# Designing a minibinder against 7,8-dihydroneopterin aldolase

The target is 7,8-dihydroneopterin aldolase from Thermomonas hydrothermalis, an enzyme of folate biosynthesis.

Target sequence: MTDVVFIEGLCLDAVIGVHAHERLAPQPLRLDIRMQFDTRRAAASDALSDALDYDAVARRLAEYVASTRFALVETLAERCAALILDEFGAERVQLRLAKPTALKSAAAVGVEIARARRSS

Its binding site takes in strand residues D13 and A14, loop residue V15, a short helix and loop from A20 to P26, and a second helix and loop from R59 to R69. The starting design is a helical minibinder of 90 residues that meets this surface with helices 1, 2 and 4.

Starting binder sequence: DEELEEAAEAFLERAREYRSRGDEENFRLILIRLVRALGSEAAIPDFLKALEAYVKAKEGDEEATREFKRLRRELVEKYYKKRYAELKRQ

The two are predicted to dock like this:
């Protein structure tokens, strides 16, 4: 199955980074999320309960990220991917997490990861 | 102190934006982030007072601008400096 449910350009505030001043201020993060999920059942039933609810994913991520104070974007990205896989039934997740204006010479820096459910 | 004033203002700007859009959930979340960053729920009343002055200052109110600068300094002195010193020791 290659169907994807996606969220593009999700903006979340986070306290993230190693420097002391980063520990005291929110930074806007941009997430682009692609979730492998079989959409055929939802298409047949037209029922939300058969769909991957991307509004719920976005709200849950916002709540989770608000509770975090990680140093590394790698850590946050890993935890967000795991949350989606564990709680929302996606088979695989591709997640790009970017910190806008982290470097003066770049528009953004970040990570892009892909993770799958542990069962094959 | 300039970095700490910028840090305080960053929280205020995000809070102002969320409230102006009626985004009550993200407004609640930015307050949670503030408390976790500063390690003190006591900051919330002082922050909200500063936010009211900040909103008016952004609208061009000169008296509110002076009050905002005073309240921002108070936030930095009461909460940000202490927390910053703690973080530097780690």
């Amino acid at each position: 199955m290659t169907d994807v449910v996606f969220i593009e350009g999700l903006c979340l505030d986070a306290v993230i980074g190693v420097h002391a001043h980063e520990r005291l201020a929110p930074q806007p993060l941009r997430l682009d999320i692609r979730m492998q999920f079989d959409t055929r059942r939802a298409a047949a039933s037209d029922a939300l309960s058969d769909a991957l609810d991307y509004d719920a994913v976005a709200r849950r991520l916002a709540e989770y990220v608000a509770s975090t104070r990680f140093a590394l974007v790698e850590t946050l990205a890993e935890r967000c991917a795991a949350l989606i896989l564990d709680e929302f039934g996606a088979e695989r997740v591709q997640l790009r997490l970017a910190k806008p204006t982290a470097l003066k010479s770049a528009a953004a820096v970040g990570v892009e990861i892909a993770r799958a459910r542990r069962s094959s | 102190d300039e970095e700490l004033e910028e840090a305080a203002e960053a929280f205020l700007e995000r809070a102002r934006e969320y409230r102006s859009r009626g985004d009550e959930e993200n407004f609640r979340l930015i307050l949670i982030r503030l408390v976790r960053a500063l390690g003190s729920e006591a900051a919330i009343p002082d922050f909200l007072k500063a936010l009211e002055a900040y909103v008016k200052a952004k609208e061009g109110d000169e008296e509110a601008t002076r009050e905002f600068k005073r309240l921002r300094r108070e936030l930095v002195e009461k909460y940000y400096k202490k927390r910053y010193a703690e973080l530097k020791r780690q």

Every structure and binding outcome here is computed, not measured. Each mutant is made from the running best and compared with it, and mutations are always in the binder.

## A10K

The predicted effect of A10K on binding is neutral. In helix 1, alanine rests on target P26, and the longer lysine reaches target A25 as well. The extra contact brings no evident gain, so the starting design remains the running best.

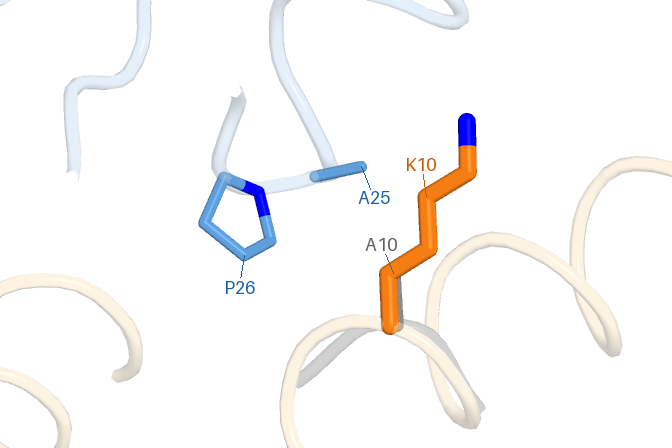
A10K beside target A25 and P26, with the old side chain gray, the new one orange and target residues blue, as in all the close-ups. In every panel, a dashed line is a polar contact in that particular model; the description keeps to bonds found in a majority of the models.

## R33N and K88E

Introduce R33N and K88E and what you get is a predicted improvement in binding. In helix 2, R33 packs on target D13 and A66 and hydrogen-bonds to the D13 backbone, whereas asparagine only brushes that area. In helix 4, K88 grazes target A20, and glutamate makes no lasting contact. Binder R36 also comes near the like-charged target R69. These contacts do not explain the gain, and neither mutation can be credited alone. Both enter the running best.

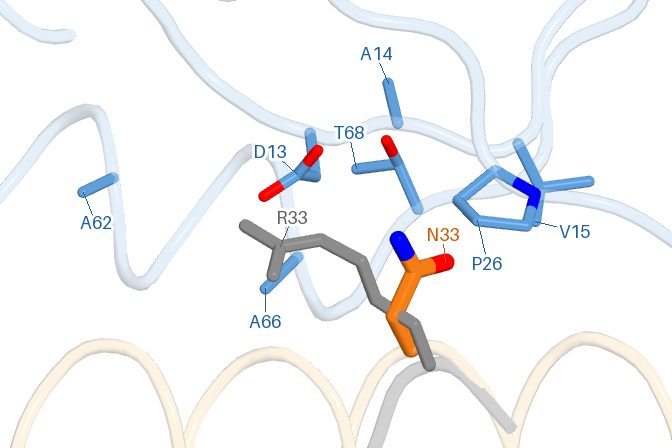
R33N among target D13, A14, V15, P26 and A66.

## L29M and I30P

Incorporating L29M and I30P is expected to reduce affinity sharply. In helix 2, L29 lies against target A62, E63 and A66, and I30 against D13 and P26. The mutant has no reliable bound structure. Proline lacks the backbone NH that a helix needs and may distort helix 2, though methionine could share the blame.

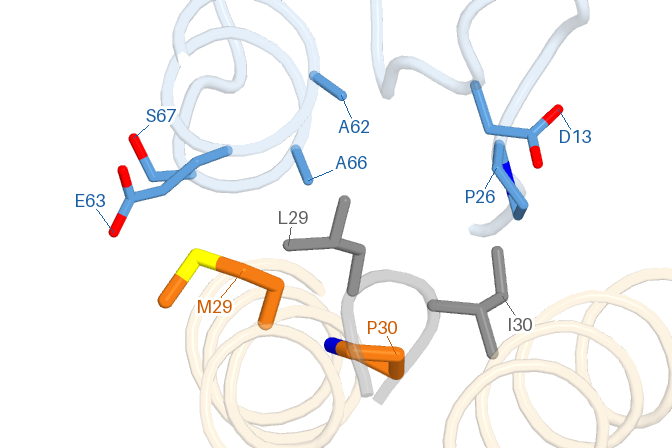
L29M and I30P near target D13, P26, A62, E63 and A66.

## R14K and L29M

Here is the call for R14K with L29M: predicted binding is far down. Lysine keeps the salt bridge that R14 makes from helix 1 to target D13. Methionine keeps target E63 and A66 but loses A62. A poorer fit than branched leucine on the target helix is plausible, but the two mutations are not separated.

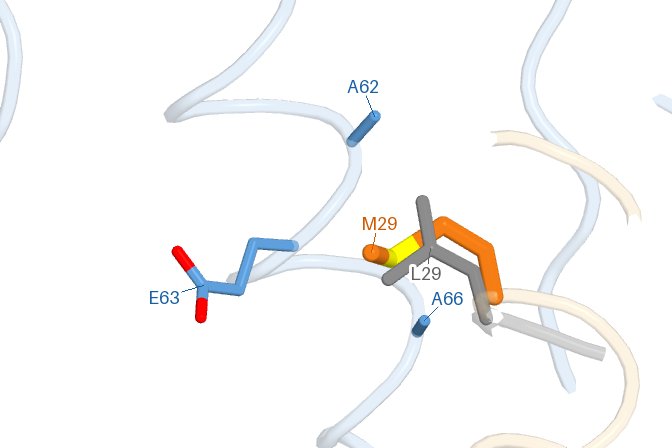
L29M against target A62, E63 and A66.

## N33Q and V76I

N33Q and V76I on the target: probable severe impairment of predicted binding. N33 sits lightly by target D13 to V15, P26 and A66, while V76 in helix 4 has no regular target contact. Each mutation adds just one carbon, yet the mutant cannot be placed with confidence. The contacts leave the cause open.

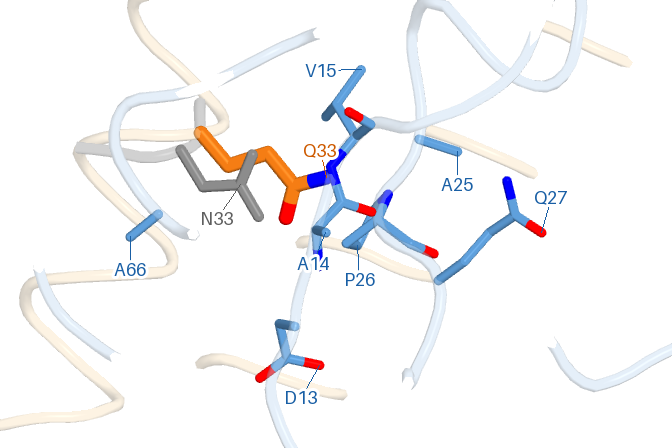
N33Q near target D13, A14, V15 and A66, with the mutant laid onto the earlier design's pose.

## F11Q and L29M

The computed effect of F11Q with L29M on binding is strongly detrimental. F11 in helix 1 covers target A25 and P26, and no dependable complex emerges for the mutant. Aromatic rings stack well on proline, which polar glutamine would imitate poorly. However, L29M has now appeared in several large declines and may contribute here.

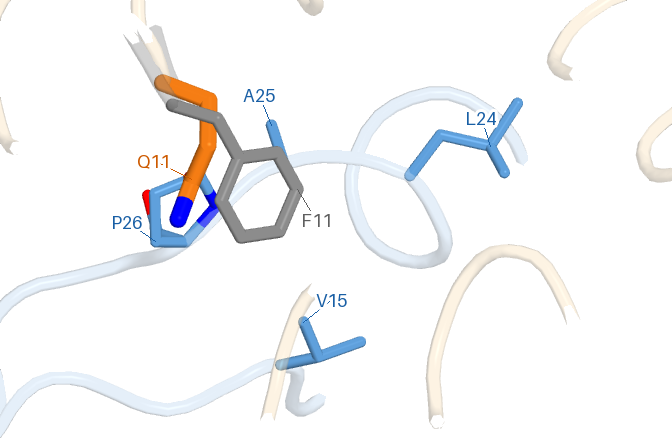
F11Q near target L24, A25 and P26, with the mutant laid onto the earlier design's pose.

## F11L and Y18E

Introduce F11L and Y18E and you get a steep decline in predicted binding. The mutant has no trustworthy pose. Leucine removes the ring from target A25 and P26. Glutamate replaces a helix 1 tyrosine that packs on and hydrogen-bonds to target D13, and it may repel that aspartate. Either could be responsible.

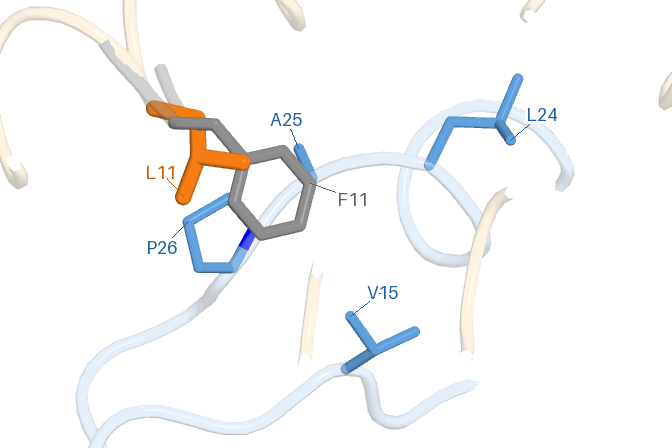
F11L near target L24, A25 and P26, with the mutant laid onto the earlier design's pose.

## A10K and E25F

Incorporating A10K and E25F is predicted to boost affinity. Lysine again touches target A25 and P26. Binder E25 in helix 2 has no stable target contact, but phenylalanine packs on target R59, A62 and E63. The ring can cover the alanine and the hydrocarbon stems of its charged neighbors. Since A10K alone was neutral in the starting design, E25F is the likelier source of the gain. Both join the running best.

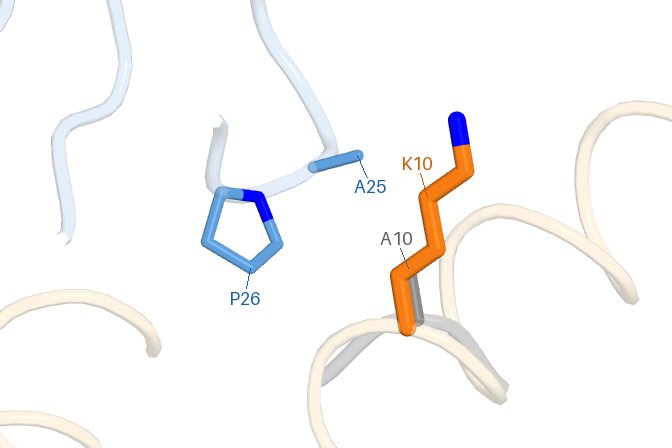
A10K beside target A25 and P26.

## R83W

The call for R83W is that modelled binding is down. R83 in helix 4 packs on target L24 and sits near the like-charged R69. Tryptophan removes that charge and still touches L24, but binder Y84 loses its own contact with L24. Binder N33, which in the running best hydrogen-bonds to the target D13 backbone, switches to the A66 backbone. The bulky ring may be displacing its neighbors.

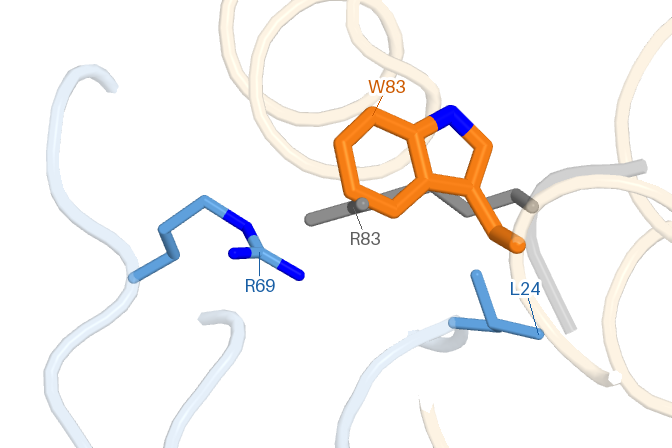
R83W beside target L24 and R69.

## L29S and N33G

L29S and N33G on the target: a large impairment is predicted. Serine hardly reaches target A62, E63 and A66, and glycine gives up the hydrogen bond to the D13 backbone. Binder F25 loses target E63 and I30 loses P26, although I32 gains S67. Shrinking both side chains probably hollows out the binding face of helix 2, and glycine may also loosen the helix.

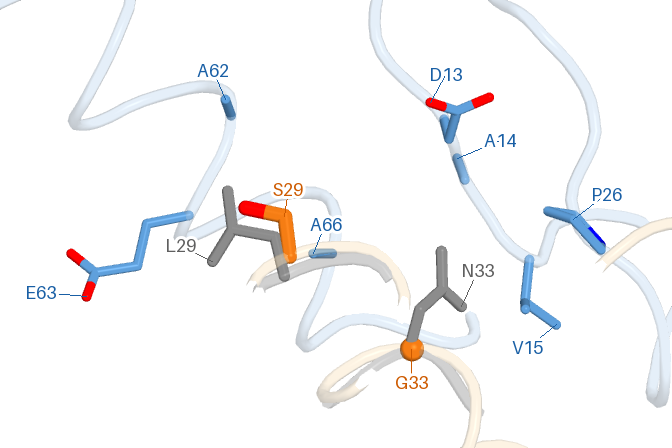
L29S and N33G facing target D13, V15, A62, E63 and A66.

## N33L

The effect of N33L on predicted binding is neutral. Leucine trades the backbone hydrogen bond for packing on target D13, A14, V15 and A66. Binder L87 gains target A20, while I30 loses P26. Nonpolar contact seems able to stand in for the hydrogen bond, but the running best keeps N33.

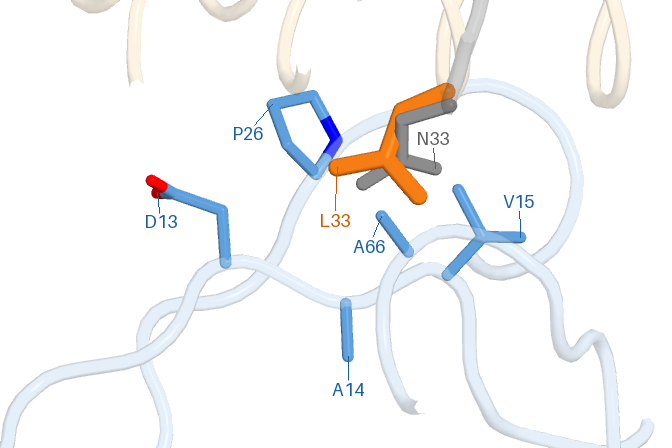
N33L among target D13, A14, V15 and A66.

## A37R and L87F

Introduce A37R and L87F and the result is a decline in computed binding. A37 in helix 2 only skims the target, whereas arginine packs on V15 and L24 and hydrogen-bonds to the A66 and T68 backbones. In helix 4, phenylalanine touches target R23 and L24, as leucine does. The added contacts do not explain the loss, though crowding or a new charge near target R23 and R69 might.

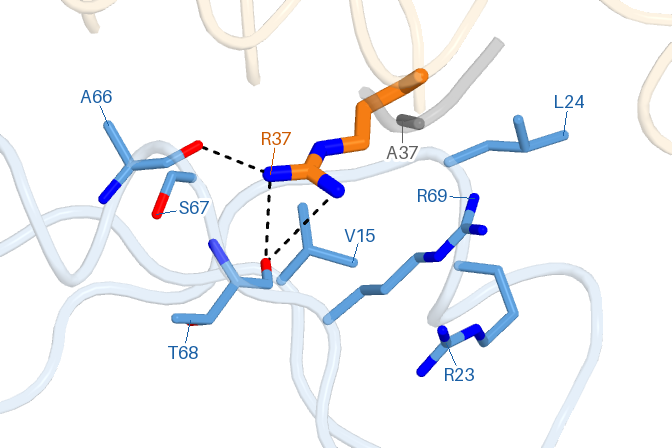
A37R among target V15, R23, L24, A66, T68 and R69.

## F11R and L87M

Incorporating F11R and L87M is expected to cut affinity greatly. Arginine keeps target P26 and hydrogen-bonds to the L24 backbone, but loses A25. Methionine preserves the contacts with target R23 and L24. Binder K10 and I30 both come off P26, and N33 moves its hydrogen bond from D13 to A66. This points toward the missing ring at position 11, without clearing L87M.

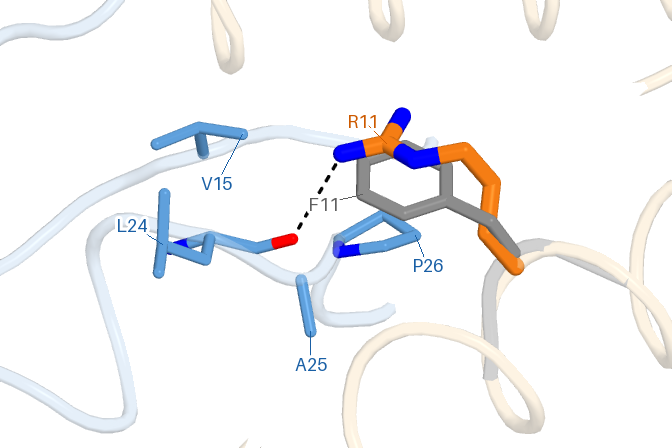
F11R beside target L24, A25 and P26.

## E3F and F11Q

For E3F with F11Q, the call is that predicted binding is far down. Binder E3 in helix 1 rests on target H21, and F11 on A25 and P26, but the mutant yields no convincing complex. Every replacement of F11 has accompanied a large decline, which suggests the ring matters, although each came with a second mutation.

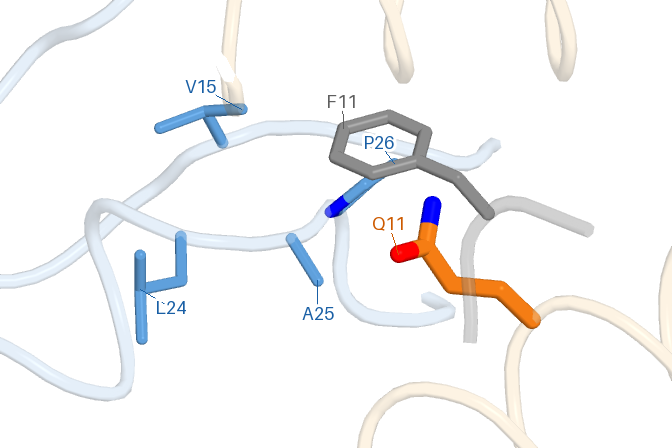
F11Q near target L24, A25 and P26.

## R36Y

R36Y on the target: a probable wash in predicted binding. R36 in helix 2 packs on target S67 and R69, with a backbone hydrogen bond to R69. Tyrosine keeps only S67, while binder I32 gains A66. The contact with R69 appears dispensable, and the running best is unchanged.

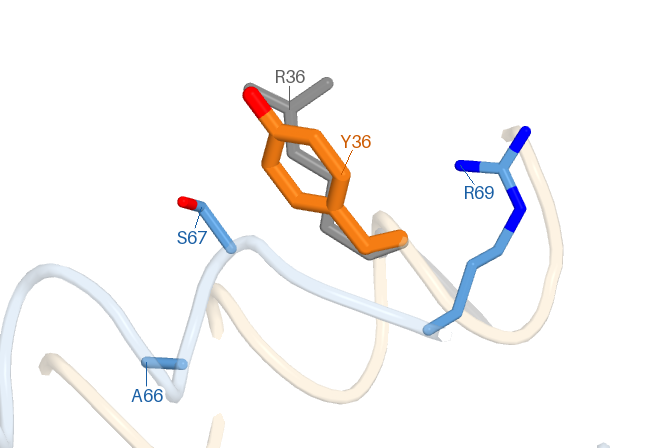
R36Y near target A66, S67 and R69.

## R14I

The modelled effect of R14I on binding is detrimental. Isoleucine packs on target D13 and P26 but cannot make arginine's salt bridge to D13. As this mutation stands alone, it suggests that pairing the aspartate's charge is worth more than the added packing.

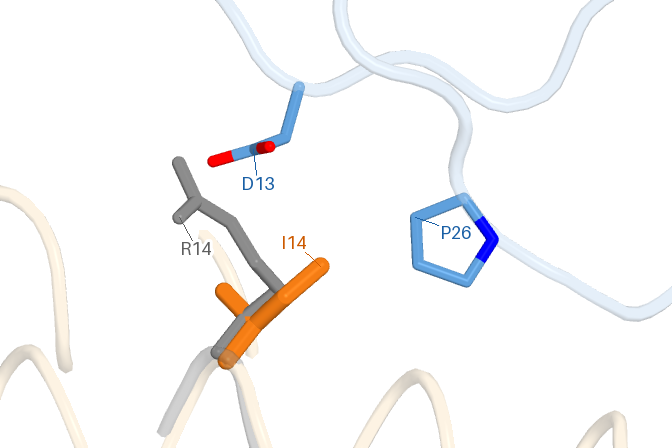
R14I beside target D13 and P26.

## A7S and R83M

Introduce A7S and R83M and you get no real shift in predicted binding. Serine in helix 1 and methionine in helix 4 both retain contact with target L24, and binder I32 gains A66. Flexible methionine may fit where tryptophan does not, yet removing the charge near target R69 shows no clear benefit. Neither mutation is kept.

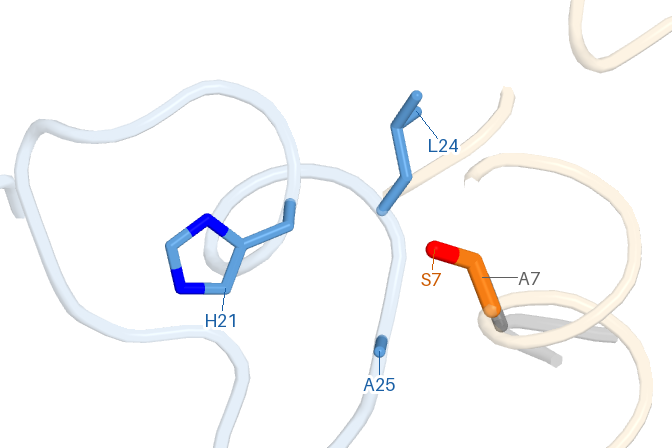
A7S near target H21, L24 and A25.

## L29F and Y80K

Incorporating L29F and Y80K is predicted to reduce affinity severely. No credible bound pose is found. Phenylalanine may be too large for leucine's place on target A62, E63 and A66. Lysine, meanwhile, replaces a helix 4 ring on target L24 with a charged chain. Their effects cannot be separated.

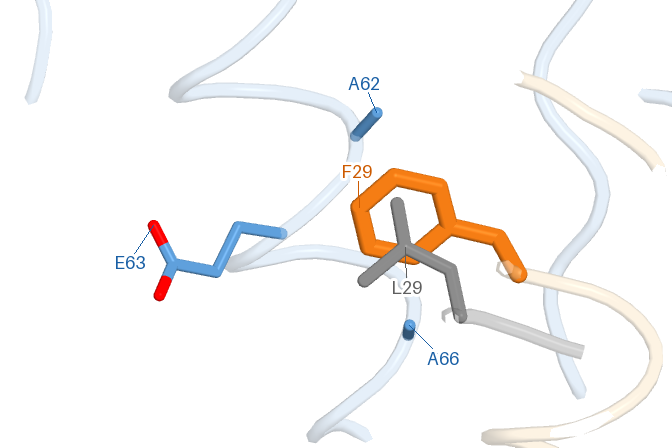
L29F against target A62, E63 and A66.

## N33M

Here is the call for N33M: predicted binding is up. Methionine gives up the hydrogen bond to the target D13 backbone and packs on D13, A14, P26 and A66. Binder I30 loses P26, and E3 gains a hydrogen bond to target H21. Unlike leucine, methionine reaches P26, so a long, flexible, nonpolar chain may suit this gap best. N33M enters the running best.

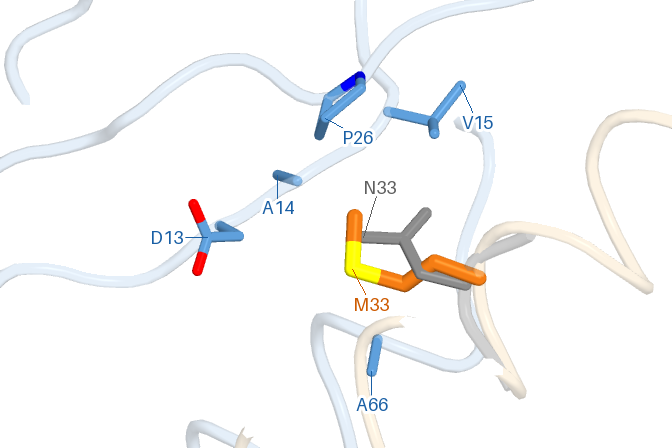
N33M among target D13, A14, V15, P26 and A66.

## The final design

The best design overall carries A10K, E25F, R33M and K88E. It has a confidently modelled interface and is predicted to bind far better than the starting design.

Final binder sequence: DEELEEAAEKFLERAREYRSRGDEFNFRLILIMLVRALGSEAAIPDFLKALEAYVKAKEGDEEATREFKRLRRELVEKYYKKRYAELERQ

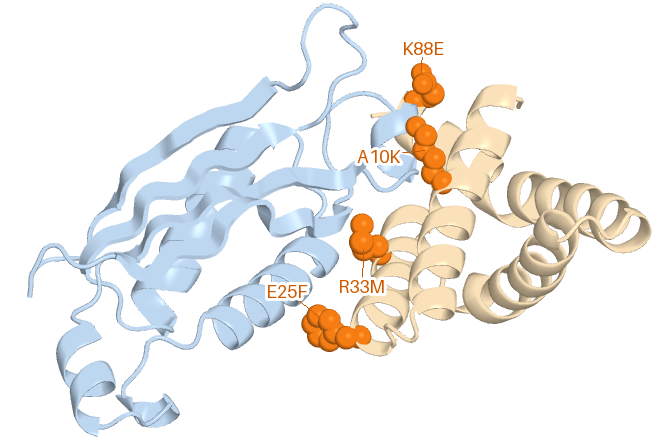
The whole final complex, with the target pale blue, the binder pale orange and the side chains that differ from the start as orange spheres.

## What this target wants from a binder

The predictions favor nonpolar cover for the target helix from R59 to A66, supplied by binder F25 and L29, with M33 spanning from A66 to the strand and P26. They also favor an aromatic ring at binder position 11 over target A25 and P26. The evidence for F11, F25 and L29 comes from paired mutations, so it is less direct than that for M33.

At target D13, the predictions favor a positively charged partner, R14, with Y18 adding a hydrogen bond and I30 packing alongside. Target L24 is surrounded by binder A7, Y80, R83, Y84 and L87, while binder E3 meets target H21. Binder positions 7, 10, 36 and 83 tolerate the modest range of K10, Y36 and S7 with M83.

The predictions argue against losing the salt bridge to D13 or placing tryptophan at binder position 83. With less certainty, they disfavor replacing F11 or L29, putting proline or glycine in helix 2, and introducing charges at binder positions 18, 37 or 80.